# Mutating a nanobody against a bacterial DUF4258 protein

The starting design is a nanobody (VHH) of 124 residues, modelled with all three complementarity-determining regions (CDRs) against a bacterial DUF4258 domain-containing protein, of which the sequence here may be a single domain. All structures and binding outcomes below are computed, and none has been measured.

Target sequence: MSPLSESGRPQSPFLSTEYFREIRERADRVRITDRWILLALQRPVAESVQQDGRIKRWVYIPEERRYLRVILLADGITVHNAFFDRRFRP

Starting design: QVQLVESGGGLVQPGGSLRLSCAASGFTFIPFIFAWFRQAPGKEREGVSWLDVFGDTTTYVDSVKDRFTISRHNANNTVYLQMNMLKPEDTAIYYCAASIRFTRGRGVSDFDYWGQGTQVTVSS

Co-folded model of the target and the binder:
Amino acid sequence: MSPLSESGRPQSPFLSTEYFREIRERADRVRITDRWILLALQRPVAESVQQDGRIKRWVYIPEERRYLRVILLADGITVHNAFFDRRFRP
Amino acid sequence: QVQLVESGGGLVQPGGSLRLSCAASGFTFIPFIFAWFRQAPGKEREGVSWLDVFGDTTTYVDSVKDRFTISRHNANNTVYLQMNMLKPEDTAIYYCAASIRFTRGRGVSDFDYWGQGTQVTVSS
């Protein structure tokens, strides 16, 4: 069970970078839910590792008719980015 | 500070049942995966069952499928292994394990947190 943050907002079920926590609040990103991010991490349709060790995972989001890309740091724990990837072709 | 503590092991006759518990504490985030592993005398530690916390997906090794059920109780952060129709070959030390990494593997090396184990002995 995820604990609440200091602001009373439900705490995210995963670690994330400061960059990701800031960028999630953008109007074009705020609709991406923790559920969709976790789905990409647990049930990706594709995965690759970048040259810097970061891990990319993709999942189809039926509600949006789009593929979501999630980026993990090389530690396999910390979420760095999440966005709809229009260029991805399964 | 992170602890996994197993309980519920013991001696049981063939065909009997046991329920193992794993109390998890000290995690900042609920682990991505909980698992039960077992190690029989003279054997390597092997996976028995896995619970992917998000989505509540359960997986079992073939030898225990339909006899064992892994579950989790959210309120007390406890993972269970219900073991029915026990056989002598189920005799082992059972270990609770957890990973906070979003690993695709389900082997021993994919789990960073381990309990001390609880003995299950199935014998007449």

Numbering runs sequentially along each chain, with no antibody scheme. Residues belong to the nanobody unless marked as the target's.

In CDR1, F29 rests on target loop residues F14 and L15, and F32 on target Q42, which lies in a helix. In CDR2, F54 meets target L38 on that helix, while D52 touches target Q42 and forms a salt bridge with target R43. In CDR3, I100 and R101 lie against target I77. F102 sits among target F14, L38, L41, L72 and I77, with backbone hydrogen bonds to target R57 and G76. R104 contacts target P44 and R57 and pairs with target E47.

Each design is compared with the parent sequence, the best found up to that point.

## 1. D52N/T57K/I100T

In the parent, D52 pairs with target R43, T57 grazes the same arginine, and I100 touches target I77. The mutations are predicted to destabilize the complex greatly, and no reliable binding mode emerges. Removing an acid and adding a lysine beside an arginine is plausibly costly, though the more polar T100 may contribute.

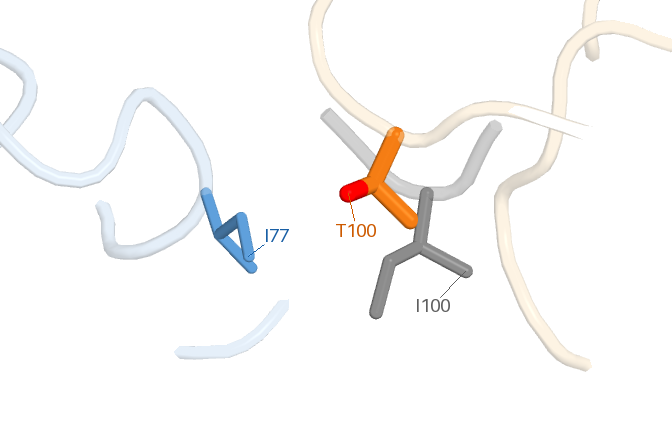
I100T beside target I77, overlaid on the parent's pose, with the old side chain gray, the new one orange and target residues blue. Each close-up shows one of several predicted models, with close polar atoms joined by dashes; the text follows the consensus of the predictions, so the two can differ.

## 2. F32H/F54M/F102M

These mutations replace the phenylalanines at target Q42, at target L38 and in the hydrophobic hollow around target L41 and L72. The design comes out far behind in the prediction, without a dependable placement. Flexible methionines and a polar histidine probably reproduce the flat, nonpolar rings poorly.

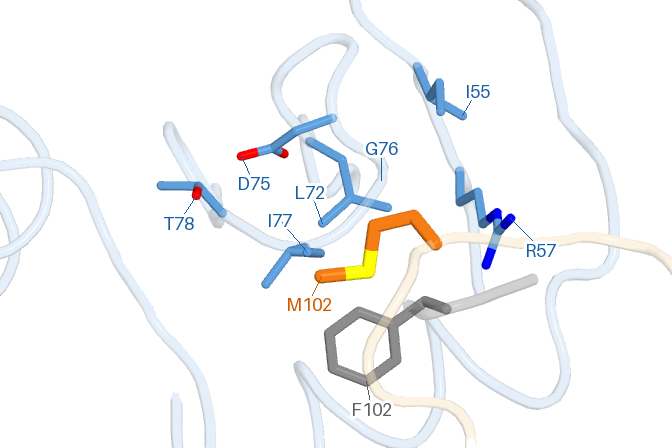
F102M overlaid on the parent's pose, near target R57, L72, G76 and I77.

## 3. F29W/D52N/R101F

F29 covers target F14 and L15, D52 bridges to target R43, and R101 leans on target I77. The calculation strongly disfavors this combination and cannot place it with confidence. The loss of charge at position 52 recurs, but the bulkier W29 or the missing arginine could also be responsible.

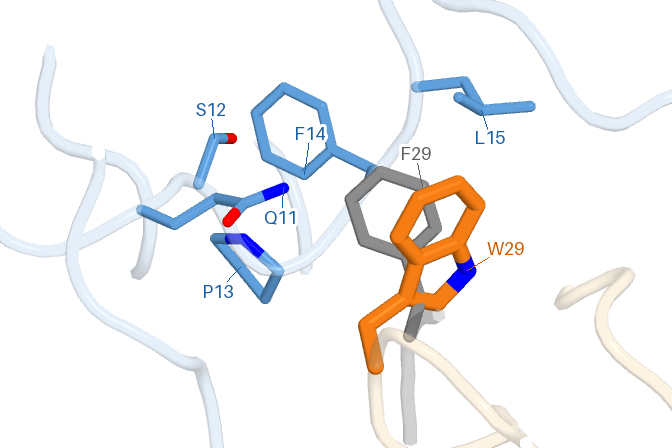
F29W overlaid on the parent's pose, beside target P13, F14 and L15.

## 4. F54L/G55P/R101H

F54 contacts target L38, G55 brushes target Q42, and R101 meets target I77. A large destabilization is predicted, leaving the orientation uncertain. Proline restricts the backbone far more than glycine and may distort CDR2, just where leucine offers the helix a smaller surface.

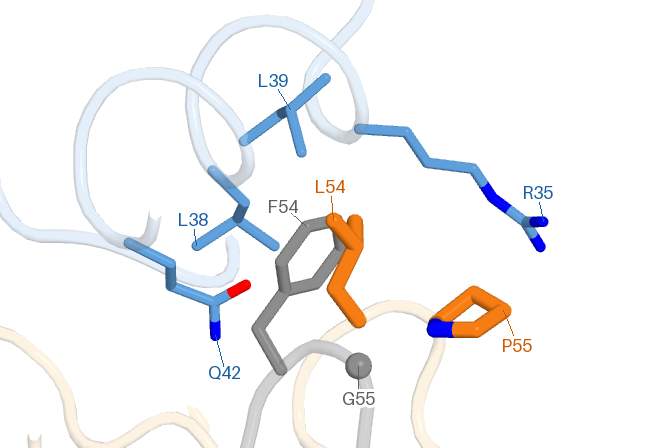
F54L and G55P with target R35, L38, L39 and Q42.

## 5. F54G/I100P/R104I

The original residues touch target L38 (F54), target I77 (I100) and target P44, E47 and R57 (R104). This design falls far behind in the prediction and has no trustworthy pose. Glycine removes a packing surface, proline constrains CDR3, and isoleucine cannot form a salt bridge, so any of them might explain the loss.

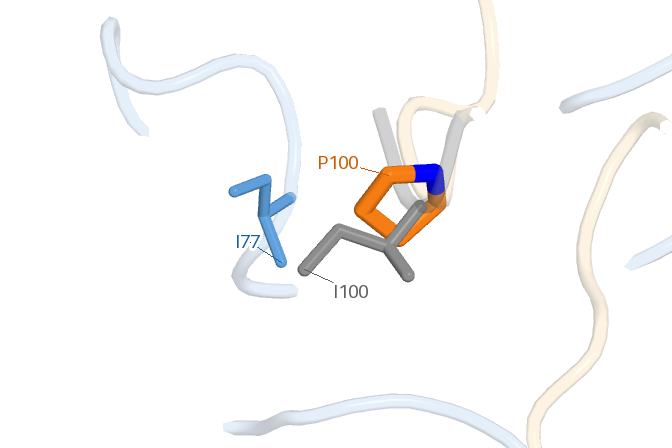
I100P overlaid on the parent's pose, next to target I77.

## 6. F29I/F54Q/R104G

Here the mutations affect the rings on target F14, L15 and L38, and the arginine paired with target E47. The result is heavily disfavored by the calculation, with no clear binding mode. Polar glutamine is probably a poor partner for leucine, and glycine gives up all the side-chain contacts of R104.

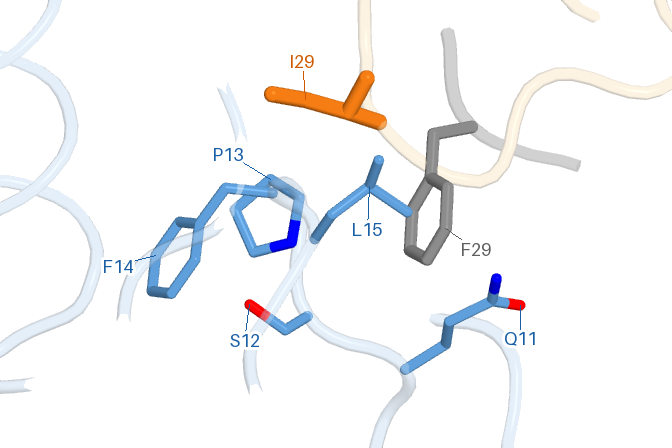
F29I beside target S12, P13, F14 and L15.

## 7. D52N/T57S/I100V

D52 and T57 flank target R43, while I100 rests on target I77. The set is predicted to destabilize the complex sharply, and its geometry is unresolved. The other two mutations each remove only a methyl group, so suspicion falls on the lost charge of D52, although D52N is not tested alone.

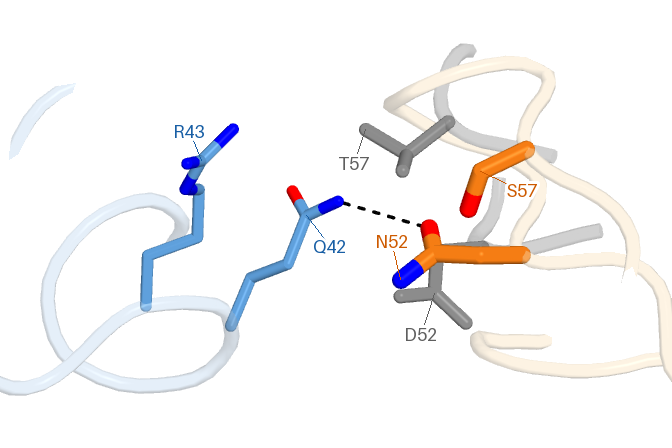
D52N and T57S with target Q42 and R43.

## 8. F29V/T57F/I100V

F29 lies on target F14 and L15, T57 only skims target R43, and I100 meets target I77. The design comes out far ahead in the prediction and becomes the parent sequence, carrying all three mutations forward.

V29 keeps target L15 but loses target F14, and the neighboring I30 gains contact with target P13. V100 still touches target I77, and F57 remains only marginally in touch with target R43. These modest shifts do not explain so large a gain, and no single mutation can be credited. The tolerance of I100V here does add to the suspicion of D52N in design 7.

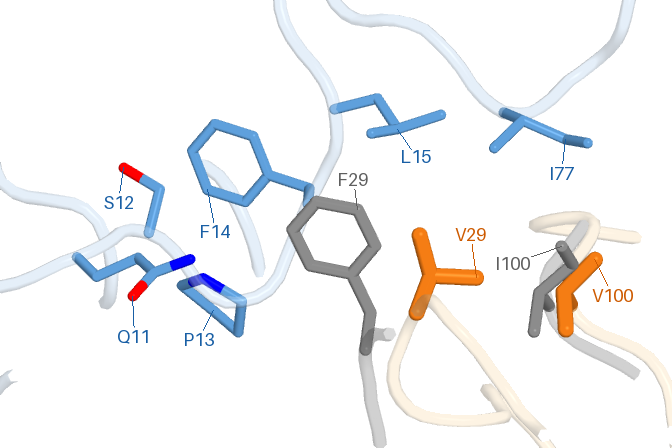
F29V and I100V with target P13, F14, L15 and I77.

## 9. F57Y/F102L/R104K

F57 sits at the edge of target R43, F102 fills the hydrophobic hollow, and R104 pairs with target E47. The calculation strongly disfavors the design and yields no reliable pose. Although each mutation is conservative, leucine may underfill the hollow, and lysine lacks arginine's broad hydrogen-bonding group.

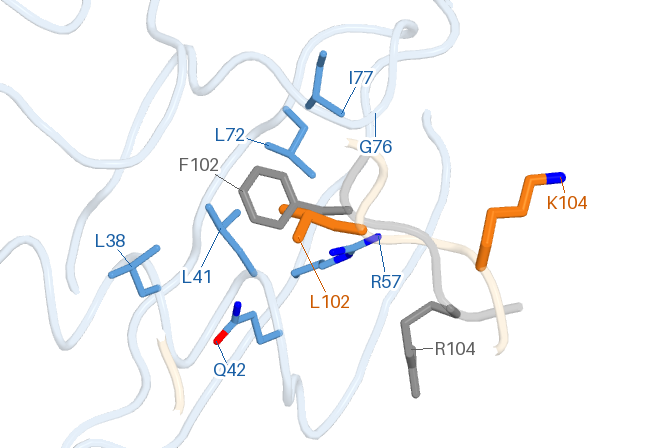
F102L and R104K with target L38, L41, R57, L72 and I77.

## 10. V100Y/F102V/R104D

All three positions lie in CDR3, with V100 on target I77, F102 in the hollow and R104 at target E47. The mutations are predicted to destabilize the complex severely, so that no placement is credible. Valine probably leaves a cavity, and aspartate could be repelled by the glutamate that attracted arginine.

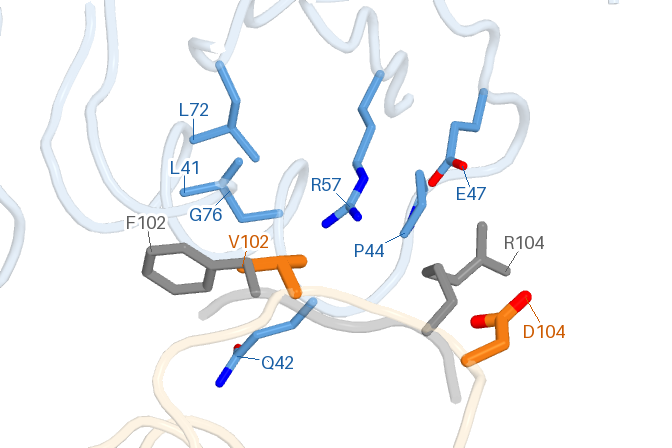
F102V and R104D overlaid on the parent's pose, with target L41, P44, E47, R57 and L72.

## 11. V29S/F32Y/F102Y

V29 touches target L15, F32 touches target Q42, and F102 occupies the hollow. The prediction puts this design far behind, with its pose in doubt. Each mutation adds a hydroxyl, which may be especially costly among the nonpolar side chains around position 102.

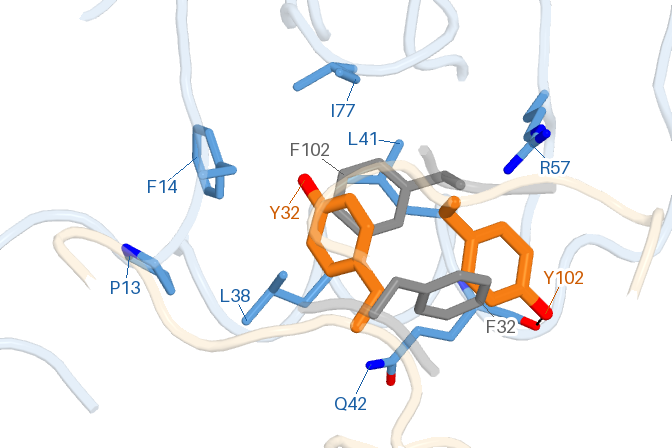
F102Y and F32Y with target F14, L38, L41, Q42 and I77.

## 12. F54I/F57Y/R101P

In this parent, F54 contacts target P13 and L38 and makes a backbone hydrogen bond to target Q42. F57 grazes target R43, and R101 meets target I77. The combination is strongly disfavored by the calculation and cannot be positioned reliably. Branched isoleucine may fit the helix poorly, and proline may bend the backbone immediately before F102.

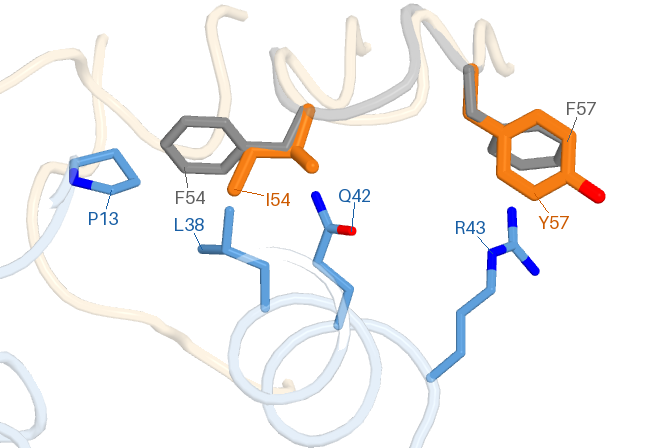
F54I and F57Y overlaid on the parent's pose, with target P13, L38, Q42 and R43.

## 13. F57E/R101K/F102Q

The residues replaced lie near target R43 (F57), against target I77 (R101) and within the hollow (F102). A large destabilization is predicted, with no settled binding mode. Glutamate could in principle attract target R43, but any benefit may be outweighed by placing a polar amide in the hollow.

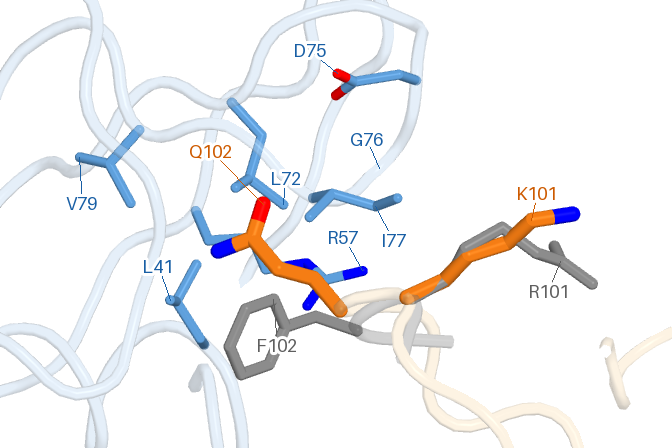
F102Q and R101K overlaid on the parent's pose, with target L41, R57, L72, G76 and I77.

## 14. I30S/F32V/F102L

I30 rests on target P13, F32 on target Q42, and F102 among target L38, L41 and L72. The design trails its parent by a wide margin in the prediction, and its placement is uncertain. Shrinking all three side chains probably removes too much packing, and F102L is shared with design 9.

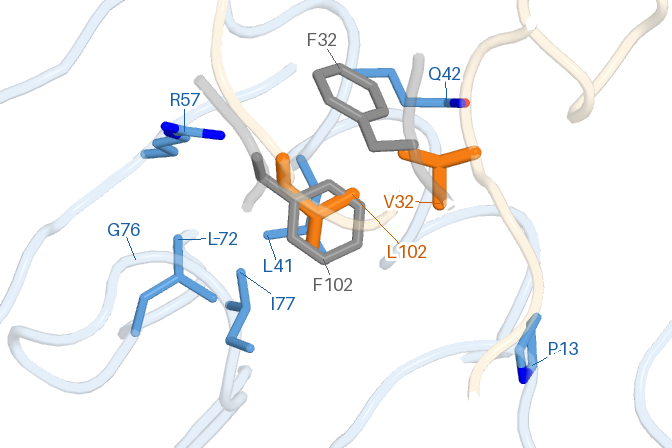
F102L and F32V with target P13, L41, Q42, L72 and I77.

## 15. V29F/I30G/F34M

V29 contacts target L15 and I30 contacts target P13, whereas F34 has no persistent contact with the target. The mutations are predicted to stabilize the complex clearly, and this design becomes the parent sequence.

The restored F29 spans target P13, F14 and L15, while G30 only brushes target P13 and M34 stays out of steady contact. F32 gains target F14 and L38, and exchanges its packing on target Q42 for a backbone hydrogen bond. F54 loses target P13, and V100 loses target I77. Glycine may give CDR1 room to seat both rings, or M34 may act indirectly, but their effects cannot be separated from that of V29F.

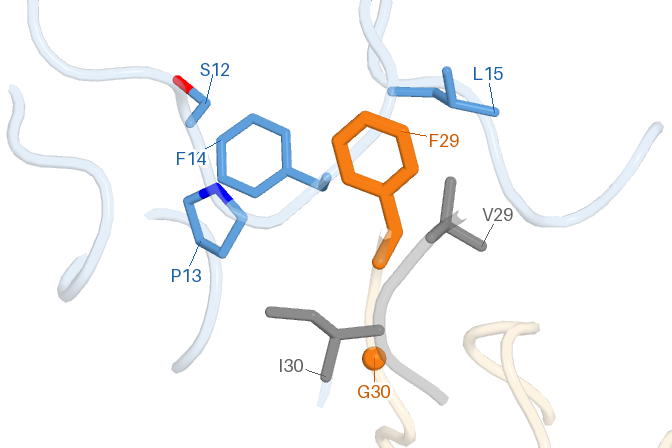
V29F and I30G with target S12, P13, F14 and L15.

## 16. F29G/F54L/R101P

F29 covers target P13 to L15, F54 now extends across target R35, L38, L39, Q42 and R43, and R101 touches target I77. The calculation disfavors the design by a large margin and finds no convincing pose. Reducing two broad contacts probably costs much of the interface, and proline may also strain CDR3.

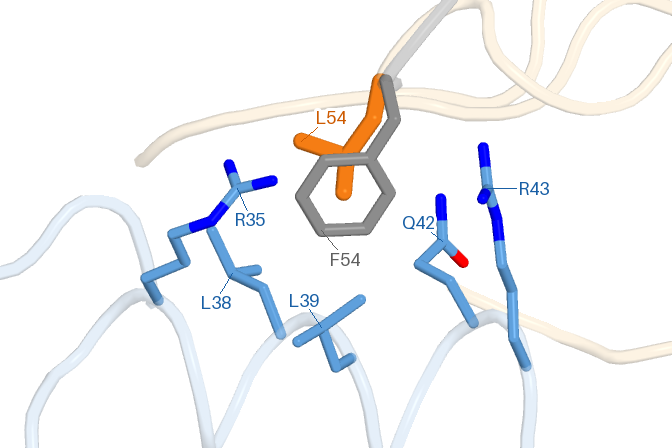
F54L overlaid on the parent's pose, with target R35, L38, L39, Q42 and R43.

## 17. F32T/F57W/F102S

F32 and F102 both contact target F14 and L38, and F57 now lies against target R43. This design comes out far behind in the prediction, lacking a dependable orientation. Small polar residues are unlikely to cover the nonpolar surface that the two rings share, and the effect of W57 cannot be read separately.

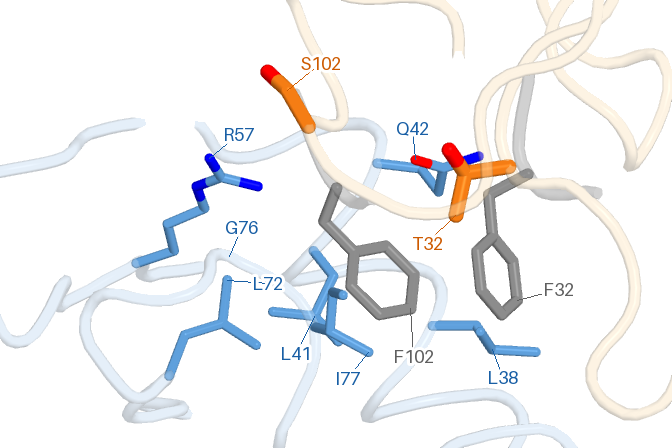
F102S and F32T overlaid on the parent's pose, with target L38, L41, Q42, L72 and I77.

## 18. D52H/F57W/R101H

D52 and F57 both engage target R43, and R101 rests on target I77. The mutations are predicted to destabilize the complex greatly, with no secure placement. Histidine cannot replace the negative charge of D52, and tryptophan may crowd the same site, though R101H could contribute too.

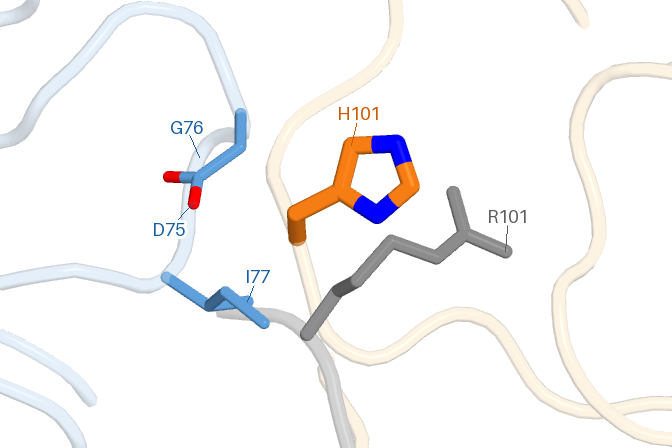
R101H beside target D75, G76 and I77.

## The best design and what the target wants

Design 15 is the best overall. It carries I30G/F34M/T57F/I100V relative to the start, comes out far ahead of it in the prediction, and has a confidently modelled interface.

Final sequence: QVQLVESGGGLVQPGGSLRLSCAASGFTFGPFIMAWFRQAPGKEREGVSWLDVFGDFTTYVDSVKDRFTISRHNANNTVYLQMNMLKPEDTAIYYCAASVRFTRGRGVSDFDYWGQGTQVTVSS

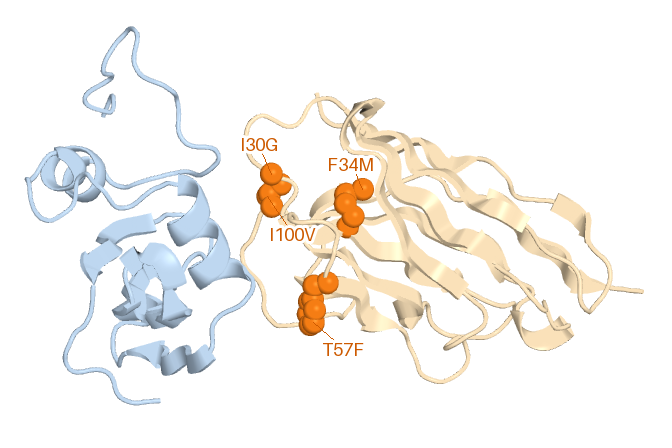
The whole final complex, with the target pale blue, the nanobody pale orange and side chains that differ from the start as orange spheres.

The predictions favor aromatic packing on the target's nonpolar surface. F102 fills the hollow formed by target F14, L38, L41, L72 and I77, held by backbone hydrogen bonds to target R57 and G76. F32 shares target F14 and L38, and F54 lies along the helix. Every design that replaces one of these rings is strongly disfavored, although always alongside other mutations. Position 29 appears more adaptable, since valine and phenylalanine both occur in favored designs, with phenylalanine covering more of the target loop.

Around target R43, the favored arrangement is acidic D52 and D56 forming salt bridges, with F57 alongside and V53 on target Q42. Both CDR3 arginines are retained, R101 against target I77 and R104 against target P44 and R57. The case for a positive charge at 104 is less secure, because in the final model it sits close to the like charge of target R57 and shows no salt bridge to target E47.

The predictions thus favor keeping phenylalanine at 32, 54 and 102 and an acid at 52, with room for variation at 29, 30, 34, 57 and 100. They argue against small or polar replacements for those three rings, against neutralizing D52, and against introducing proline at 55, 100 or 101.